Q: The target is an acyl-CoA thioesterase from Myxococcota: MGVVYYANYLRYFEGARAAYWRGLGRSYQDLVAWGVALPVVEAHCHYRRSAYYEDLLGIDVWVSELRGASLRFSYRVVRGDELIADGTTRHAVVGPDGRPRALPPQLRDAIPPVHRP

The starting binder is: MSQIEEVIEKVKKELGFEKVEILSIDENGKVVIFKYKKKDGKESEATMRRYKLSDGLIAYEVFFEDDPDINVWYLYDIEKGKFEDIPIFVEEEQ

Structure prediction before any mutation:
């Protein structure tokens, strides 16, 4: 049975976030240089259709909510035009001491406008 | 007094709300919706979210529907069994 194990979607989301930052000309190393990190504090995934390991899957990723010291990524996993799964991850913005702090302005300015549903 | 109730009392006191009422608590106690009444009589809703930031630190993030620029964090020190005295205020940019 070549069905994708459901926990792997969270790994797919992690890869999508790395690609998201690269698409903005950034990486997690820029966040470190600015003294912040984005630990995941909440994750959700809705499994709509089975996918198989040989499937070619695309992942759409965007920031769907931006707060002063937290943000949410949203994800759509697709096979062609078919929605396979969707989900979110919520991240706290923290400093080196592990405590909340504001998202750096340079990075906030780089994030495309957030549309609230 | 639970941690949730303690945060709600802290928010009421610090922001000067006249009344605060819990509307819902999710099954894991991580998301709380509450209604608040300001001294001018206007009412709105707020959301409190609980996060474990580290092995020794729980954080409660509070944000307000009618004042979206304000984001307040209350930090609970697990080892000491109590909240830190001073919350962290973070404003959202317009």
């Amino acid at each position: 049975m070549g069905v994708v194990y459901y926990a792997n979607y969270l790994r797919y989301f992690e890869g999508a976030r790395a690609a998201y930052w690269r698409g903005l000309g950034r990486s997690y190393q820029d966040l470190v240089a600015w003294g912040v990190a984005l630990p995941v504090v909440e994750a959700h995934c809705h499994y709509r259709r089975s996918a198989y390991y040989e499937d070619l899957l695309g992942i759409d990723v965007w920031v769907s909510e931006l707060r002063g010291a937290s943000l949410r990524f949203s994800y759509r996993v697709v096979r062609g035009d078919e929605l396979i799964a969707d989900g979110t991850t919520r991240h706290a913005v923290v400093g080196p001491d592990g405590r909340p702090r504001a998202l750096p302005p340079q990075l906030r300015d780089a994030i495309p406008p957030v549309h609230r549903p | 007094m639970s941690q949730i109730e303690e945060v709600i009392e802290k928010v009421k006191k610090e922001l000067g709300f006249e009344k605060v009422e819990i509307l819902s608590i999710d099954e894991n106690g991580k998301v709380v919706i509450f209604k608040y009444k300001k001294k001018d009589g206007k009412e709105s809703e707020a959301t409190m979210r609980r996060y474990k930031l580290s092995d020794g630190l729980i954080a409660y993030e509070v944000f307000f529907e009618d004042d979206p620029d304000i984001n307040v964090w209350y930090l609970y020190d697990i080892e000491k069994g109590k909240f830190e005295d001073i919350p962290i205020f973070v404003e959202e940019e317009q």

A: All structures and outcomes here are computed predictions, not measurements.

Q: The first variant combines Leu15Met in the binder's helix with Asn71Glu and Asp77Asn in strand 5. Only Asn71 reaches the target, grazing its Gly68 and Ala69. What's the predicted verdict?

A: Favorable: stronger predicted binding, so this becomes the current lead. Glu71 rests against Gly68 and hydrogen-bonds to the Ala69 backbone. A carboxylate plausibly suits this loop's backbone NH groups, though the three edits aren't tested separately.

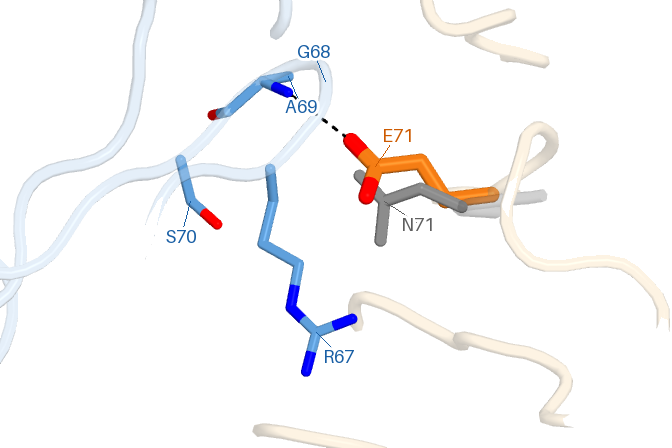
Asn71Glu beside target Gly68 and Ala69, with the old side chain gray, the new one orange and the target blue. Only one of the repeated predictions is pictured each time, with dashes for its possible hydrogen bonds; the text goes by what most predictions agree on, which may be fewer bonds.

Q: Binder Leu53, in strand 3, lies against target Pro100, and Glu71 holds the Gly68 and Ala69 loop. Leu53Tyr with Glu71Leu: keep or toss?

A: Toss; predicted binding worsens greatly, with no reliable placement on the target. Leucine's side chain cannot hydrogen-bond and tyrosine may crowd Pro100, so either could be responsible.

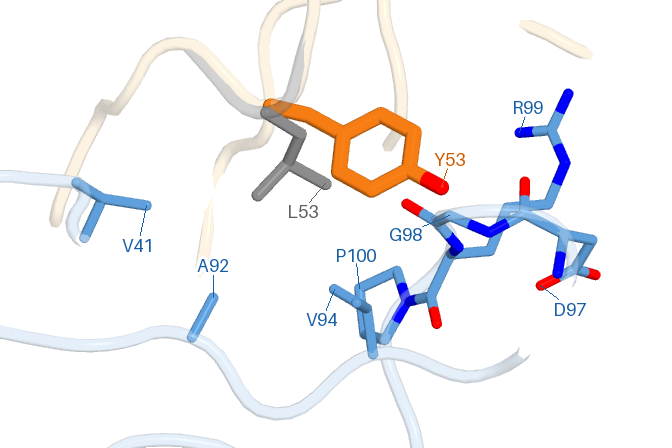
Leu53Tyr near target Val41 and Pro100, overlaid on the earlier pose.

Q: Take Glu71Asp, Ile86Glu and Val90Ile. Glu71 bonds to target Ala69, loop residue Ile86 has no lasting contact, and Val90 in strand 7 touches target Gly68, Ala69 and Ala102. Is this predicted to be a gain-of-binding variant?

A: Yes, a predicted gain, and all three edits carry forward. Asp71 bonds to the backbones of both Gly68 and Ala69, while Ile90 additionally reaches target Pro100 and Arg101. Glu86 makes no steady contact, and binder Leu53 slips off Pro100. The shorter acid and larger hydrophobic side chain probably fit these loops more snugly.

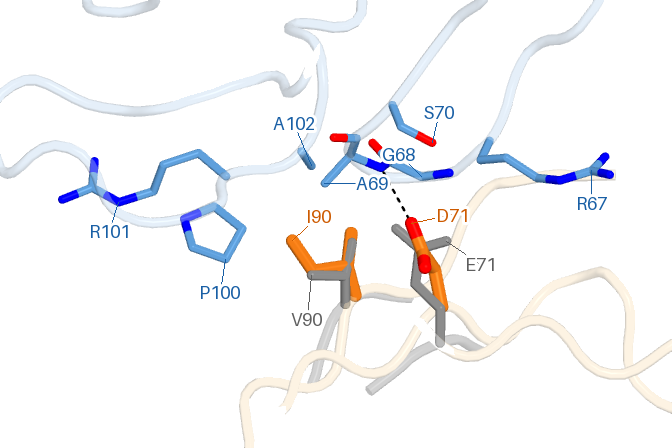
Val90Ile and Glu71Asp by target Gly68, Ala69, Pro100 and Ala102.

Q: Lys13Glu in the helix, Pro87Leu in a loop and Glu91Phe in strand 7 replace binder residues without steady target contacts. True or false: the variant is predicted to bind less well than the current lead.

A: True, it is predicted to bind far less well, and no dependable pose emerges. The contacts don't explain why.

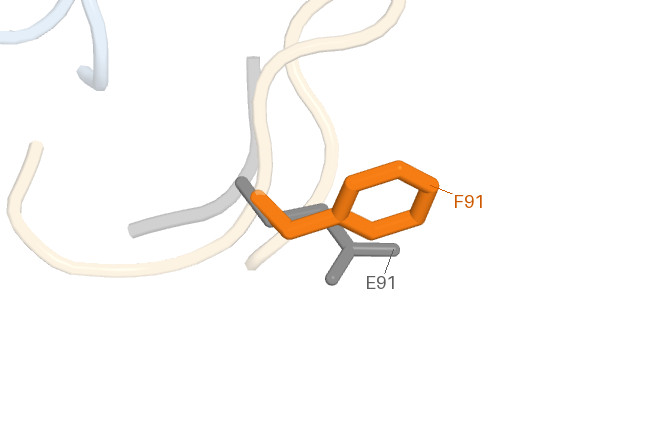
Glu91Phe overlaid on the earlier pose, with no target residue close enough to draw.

Q: Ile25Val in strand 1, Lys52Glu in strand 3 and Glu91Phe also alter binder residues with no lasting hold on the target. Would this variant be expected to bind less well than the current lead?

A: Yes, much weaker binding is predicted, with the binder's position uncertain. Glu91Phe is common to this variant and the previous one, but its companions could matter too.

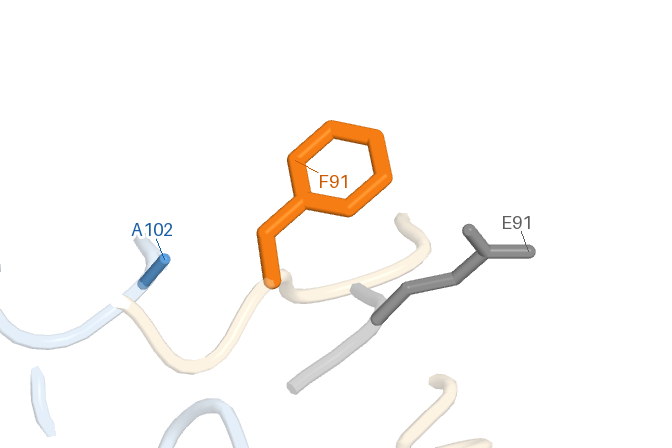
Glu91Phe near target Ala102, overlaid on the earlier pose.

Q: What's the verdict on Gly81Lys, in strand 6, with Glu91Phe? Neither original residue steadily touches the target.

A: Unfavorable: far weaker predicted binding. The binder docks differently, though neither new side chain engages the target. The effect is presumably indirect, perhaps through the binder's own shape.

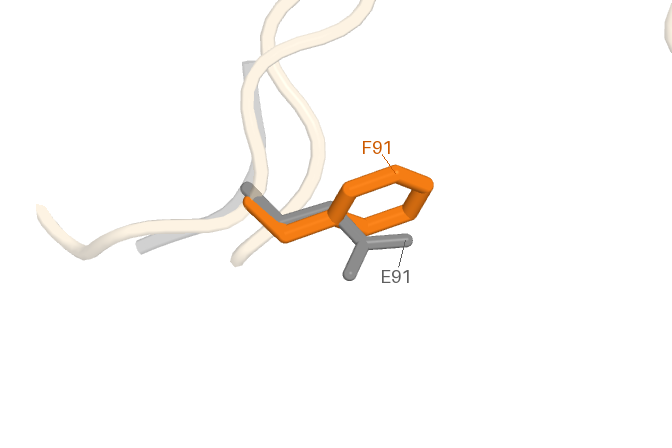
Glu91Phe with the old binder overlaid on the new pose and no target residue close enough to draw.

Q: Lys52Glu, Pro87Leu and Glu91Phe, again at positions without steady contacts: keep or toss?

A: Toss; predicted binding falls sharply. The binder shifts, bringing Leu87 against target Ser70 and Ala92. Binder Leu53 and Trp73 gain contacts, but Leu75, Ile88 and Ile90 lose target Arg99, Pro100 and Gly68, respectively. The new packing apparently doesn't repay the displacement.

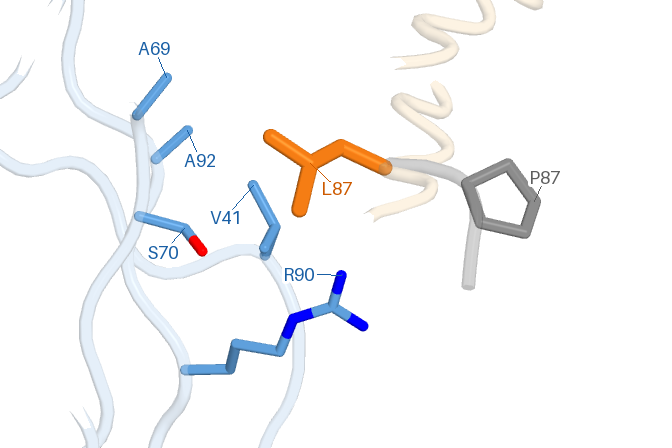
Pro87Leu near target Ser70 and Ala92, with the old binder overlaid on the new pose.

Q: Do Pro87Leu and Glu91Phe by themselves, replacing two of those noncontacting residues, count as a predicted gain of binding?

A: No, a predicted loss, though a milder one. Neither new residue holds the target, and binder Leu53 regains Pro100, so the contacts offer no explanation. Leaving out Lys52Glu softens the loss, suggesting it does harm in this combination.

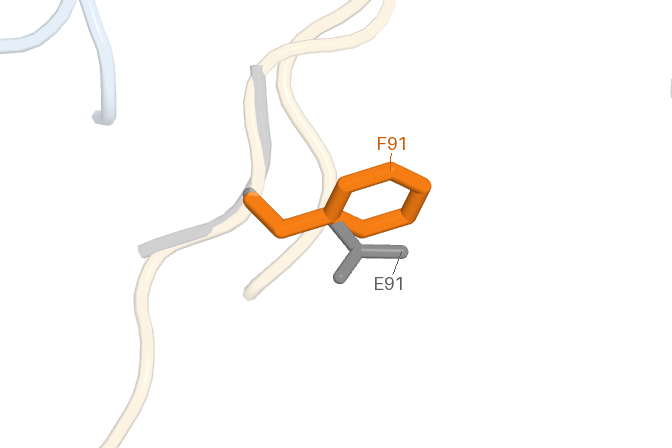
Glu91Phe, with no target residue close enough to draw.

Q: Consider Leu53Ala, Ile90Val and Glu92Tyr. Leu53 skims target Val41, Ala92, Gly98 and Pro100; Ile90 covers Gly68, Ala69 and Pro100 through Ala102; Glu92, in strand 7, forms a salt bridge with target Arg108. True or false: predicted binding falls below the current lead's.

A: True, by a wide margin, with no trustworthy pose. Shrinking two hydrophobic side chains while removing a charge pair probably leaves too little grip.

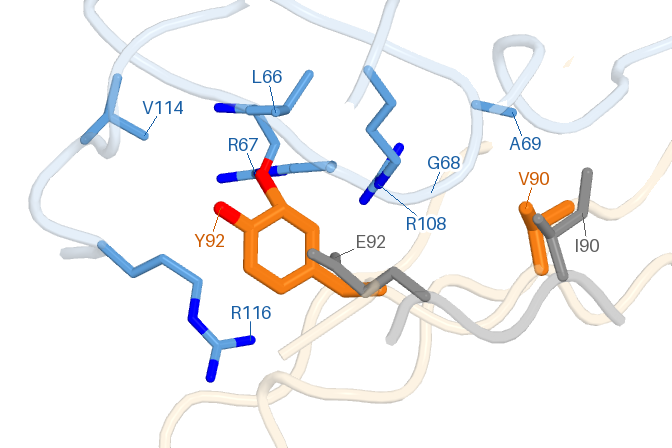
Ile90Val and Glu92Tyr near target Gly68, Ala69 and Arg108.

Q: Neither Met15 in the binder's helix nor Glu91 keeps a target contact. Would Met15Phe with Glu91Phe be expected to bind less well than the current lead?

A: Yes, far weaker binding is predicted, and the complex is poorly defined. Every variant carrying Phe91 has fared worse, although it never appears alone. Replacing a charge with an aromatic ring might disturb strand 7, whose neighboring residues grip the target.

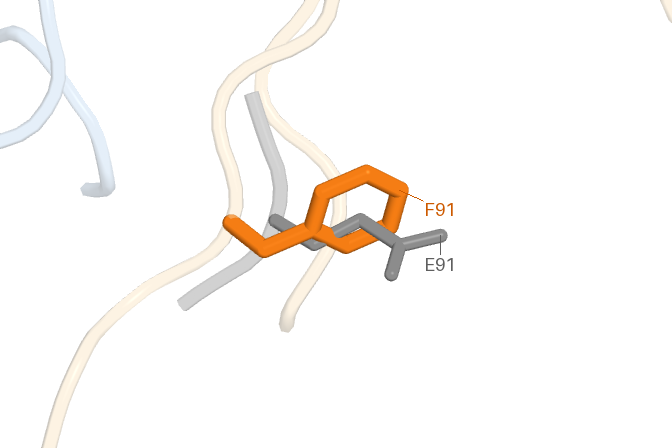
Glu91Phe overlaid on the earlier pose, with no target residue within drawing range.

Q: Lys13Glu and Glu14Lys swap adjacent charges in the binder's helix, where neither residue has a steady target contact. What's the verdict?

A: Favorable: stronger predicted binding, making this the current lead. The new residues don't engage the target either. Elsewhere, binder Leu53 returns to Pro100 and Trp73 gains target Ser70, while Ile90 leaves Pro100. The swap may subtly adjust how the binder sits, but no direct contact explains the gain.

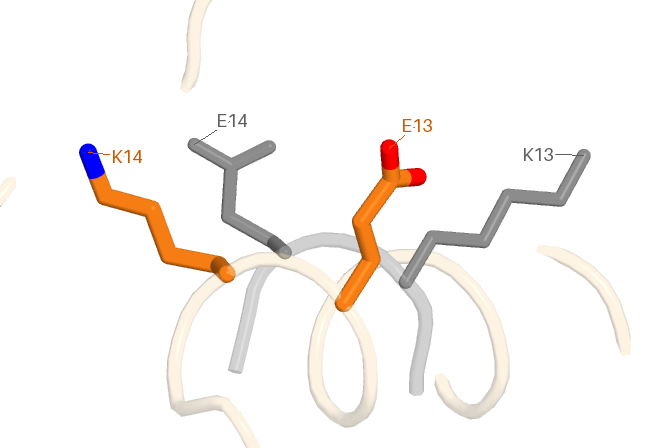
Lys13Glu and Glu14Lys, with no target residue close enough to draw.

Q: Binder Phe63, in strand 4, leans on target Arg67, and loop residue Glu84 forms a salt bridge with target Arg99. Phe63Leu with Glu84Arg: keep or toss?

A: Toss; predicted binding is much worse. Leu63 still touches Arg67, but Arg84 puts a positive charge beside Arg99. Binder Pro68 and Glu92 pick up contacts on the Arg67 loop, while Trp73, Ile90 and Glu92 lose packing against target Ser70, Ala69 and Arg108, respectively. Charge repulsion is a likely cause, though losing the aromatic ring may contribute.

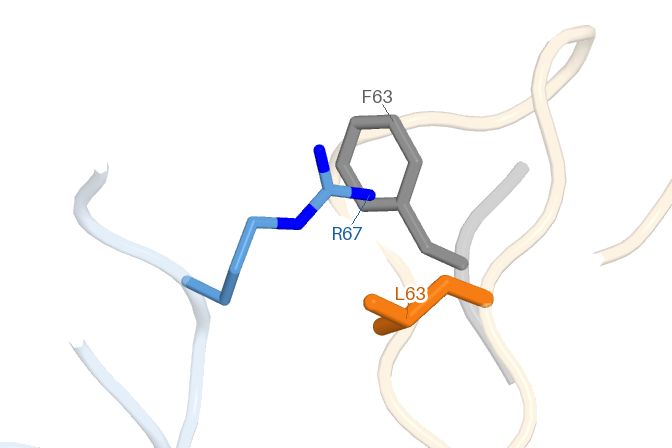
Phe63Leu beside target Arg67.

Q: Binder Tyr51, in strand 3, sits against target Val41 and Arg90, Asp71 bonds to the Gly68 and Ala69 backbone, and Glu92 pairs with Arg108. Are Tyr51Met, Asp71Tyr and Glu92Asp together predicted to gain binding?

A: No, they are predicted to lose binding. The binder adopts another pose, with Met51 on target Tyr12, Tyr71 hydrogen-bonded to target Arg11, and Asp92 without a steady partner. Changing three anchors at once probably costs it the original site.

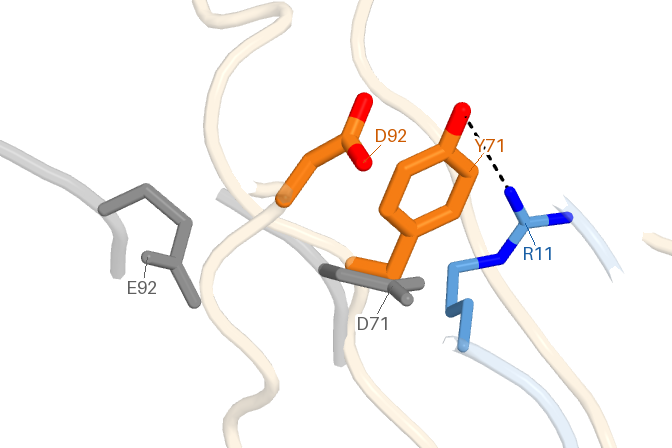
Asp71Tyr and Glu92Asp with target Arg11, the old binder overlaid on the new pose.

Q: Take Arg49Ala, Asp71Glu and Glu92Arg. Arg49, in strand 3, forms a salt bridge with target Glu42 and touches Arg90, lying near the like charges of Arg90 and Arg67. Asp71 holds Gly68 and Ala69, and Glu92 holds Arg108. True or false: predicted binding drops below the current lead's.

A: True, it is expected to bind less well. Ala49 and Arg92 only brush the Arg67 region, and Glu71 bonds to Gly68 alone. Binder Tyr51 gains a hydrogen bond to Arg67, while Trp73 loses Ser70. Giving up two salt bridges and a backbone bond seems to outweigh any repulsion relieved at position 49.

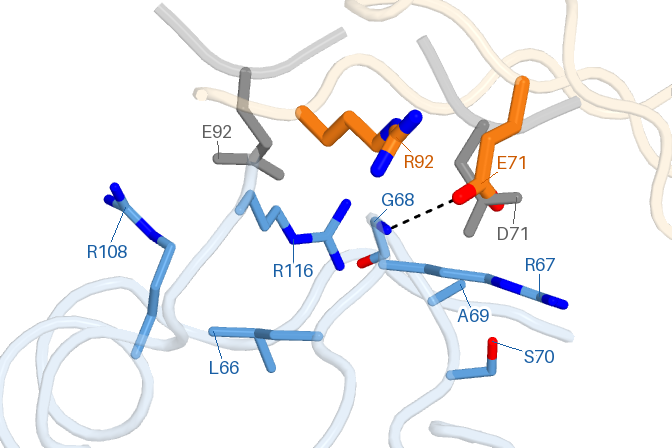
Asp71Glu and Glu92Arg near target Arg67, Gly68 and Arg108.

Q: Binder Tyr51 contacts target Val41 and Arg90, Phe63 contacts Arg67, and Leu75, in strand 5, contacts Pro100. Would a variant with Tyr51Trp, Phe63Tyr and Leu75Phe be expected to bind less well than the current lead?

A: Yes, much weaker binding is predicted, with no convincing docked position. All three side chains grow, which may overcrowd the interface, but none can be singled out.

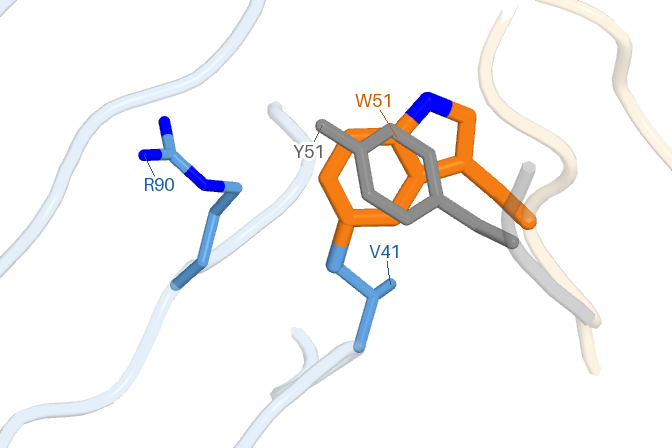
Tyr51Trp beside target Val41 and Arg90.

Q: What's the verdict on Glu13Lys, Lys52Val and Ile90Val? Of the original residues, only Ile90 steadily touches the target, at Gly68, Ala69 and Ala102.

A: Unfavorable: weaker predicted binding. Val90 keeps those partners, and Lys13 and Val52 have none. Binder Glu93 gains a backbone hydrogen bond with Arg108, but Leu53 loses Pro100 and Trp73 loses Ser70. Both contacts arrived with the helix charge swap, so partly undoing it may matter, as may the smaller valine at 90.

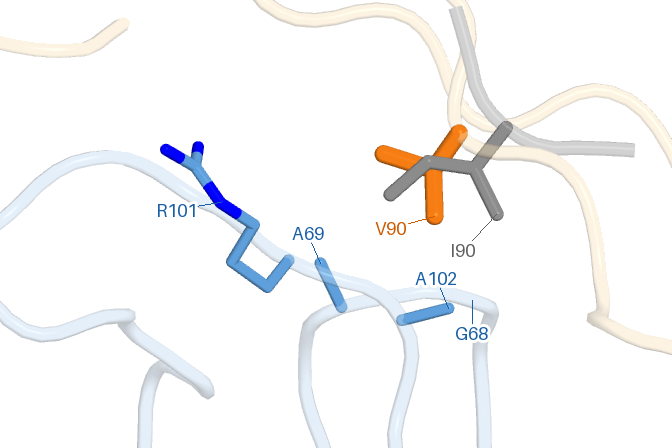
Ile90Val near target Gly68, Ala69 and Ala102.

Q: Which design is best overall?

A: The current lead, carrying Lys13Glu, Glu14Lys, Leu15Met, Asn71Asp, Asp77Asn, Ile86Glu and Val90Ile. It is predicted to bind far better than the start, with a confidently modelled interface.

Its sequence is: MSQIEEVIEKVKEKMGFEKVEILSIDENGKVVIFKYKKKDGKESEATMRRYKLSDGLIAYEVFFEDDPDIDVWYLYNIEKGKFEDEPIFIEEEQ

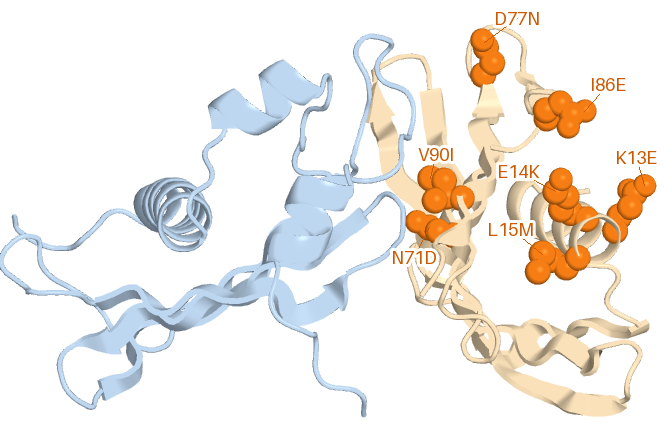
The final complex, with the target pale blue, the binder pale orange and side chains differing from the start as orange spheres.

Q: What does this target want from a binder?

A: The predictions favor a hydrophobic sheet face with well-placed charges. Binder Leu53, Trp73, Leu75 and Ile88 gather around target Pro100, while Ile90 covers Gly68, Ala69 and Ala102. Aromatic Tyr51 meets target Val41 and Arg90, and Phe63 meets Arg67. Position 71 appears to prefer a short acid, aspartate, for the Gly68 and Ala69 backbone. Binder Glu61, Glu84 and Glu92 pair with target Arg67, Arg99 and Arg108, respectively, and Arg49 pairs with target Glu42.

The predictions disfavor positive charges at binder positions 84 and 92, leucine or tyrosine at 71, bulkier residues at 51, 53, 63 and 75, and phenylalanine at 91. Since edits always come in groups, these preferences are inferences about each position.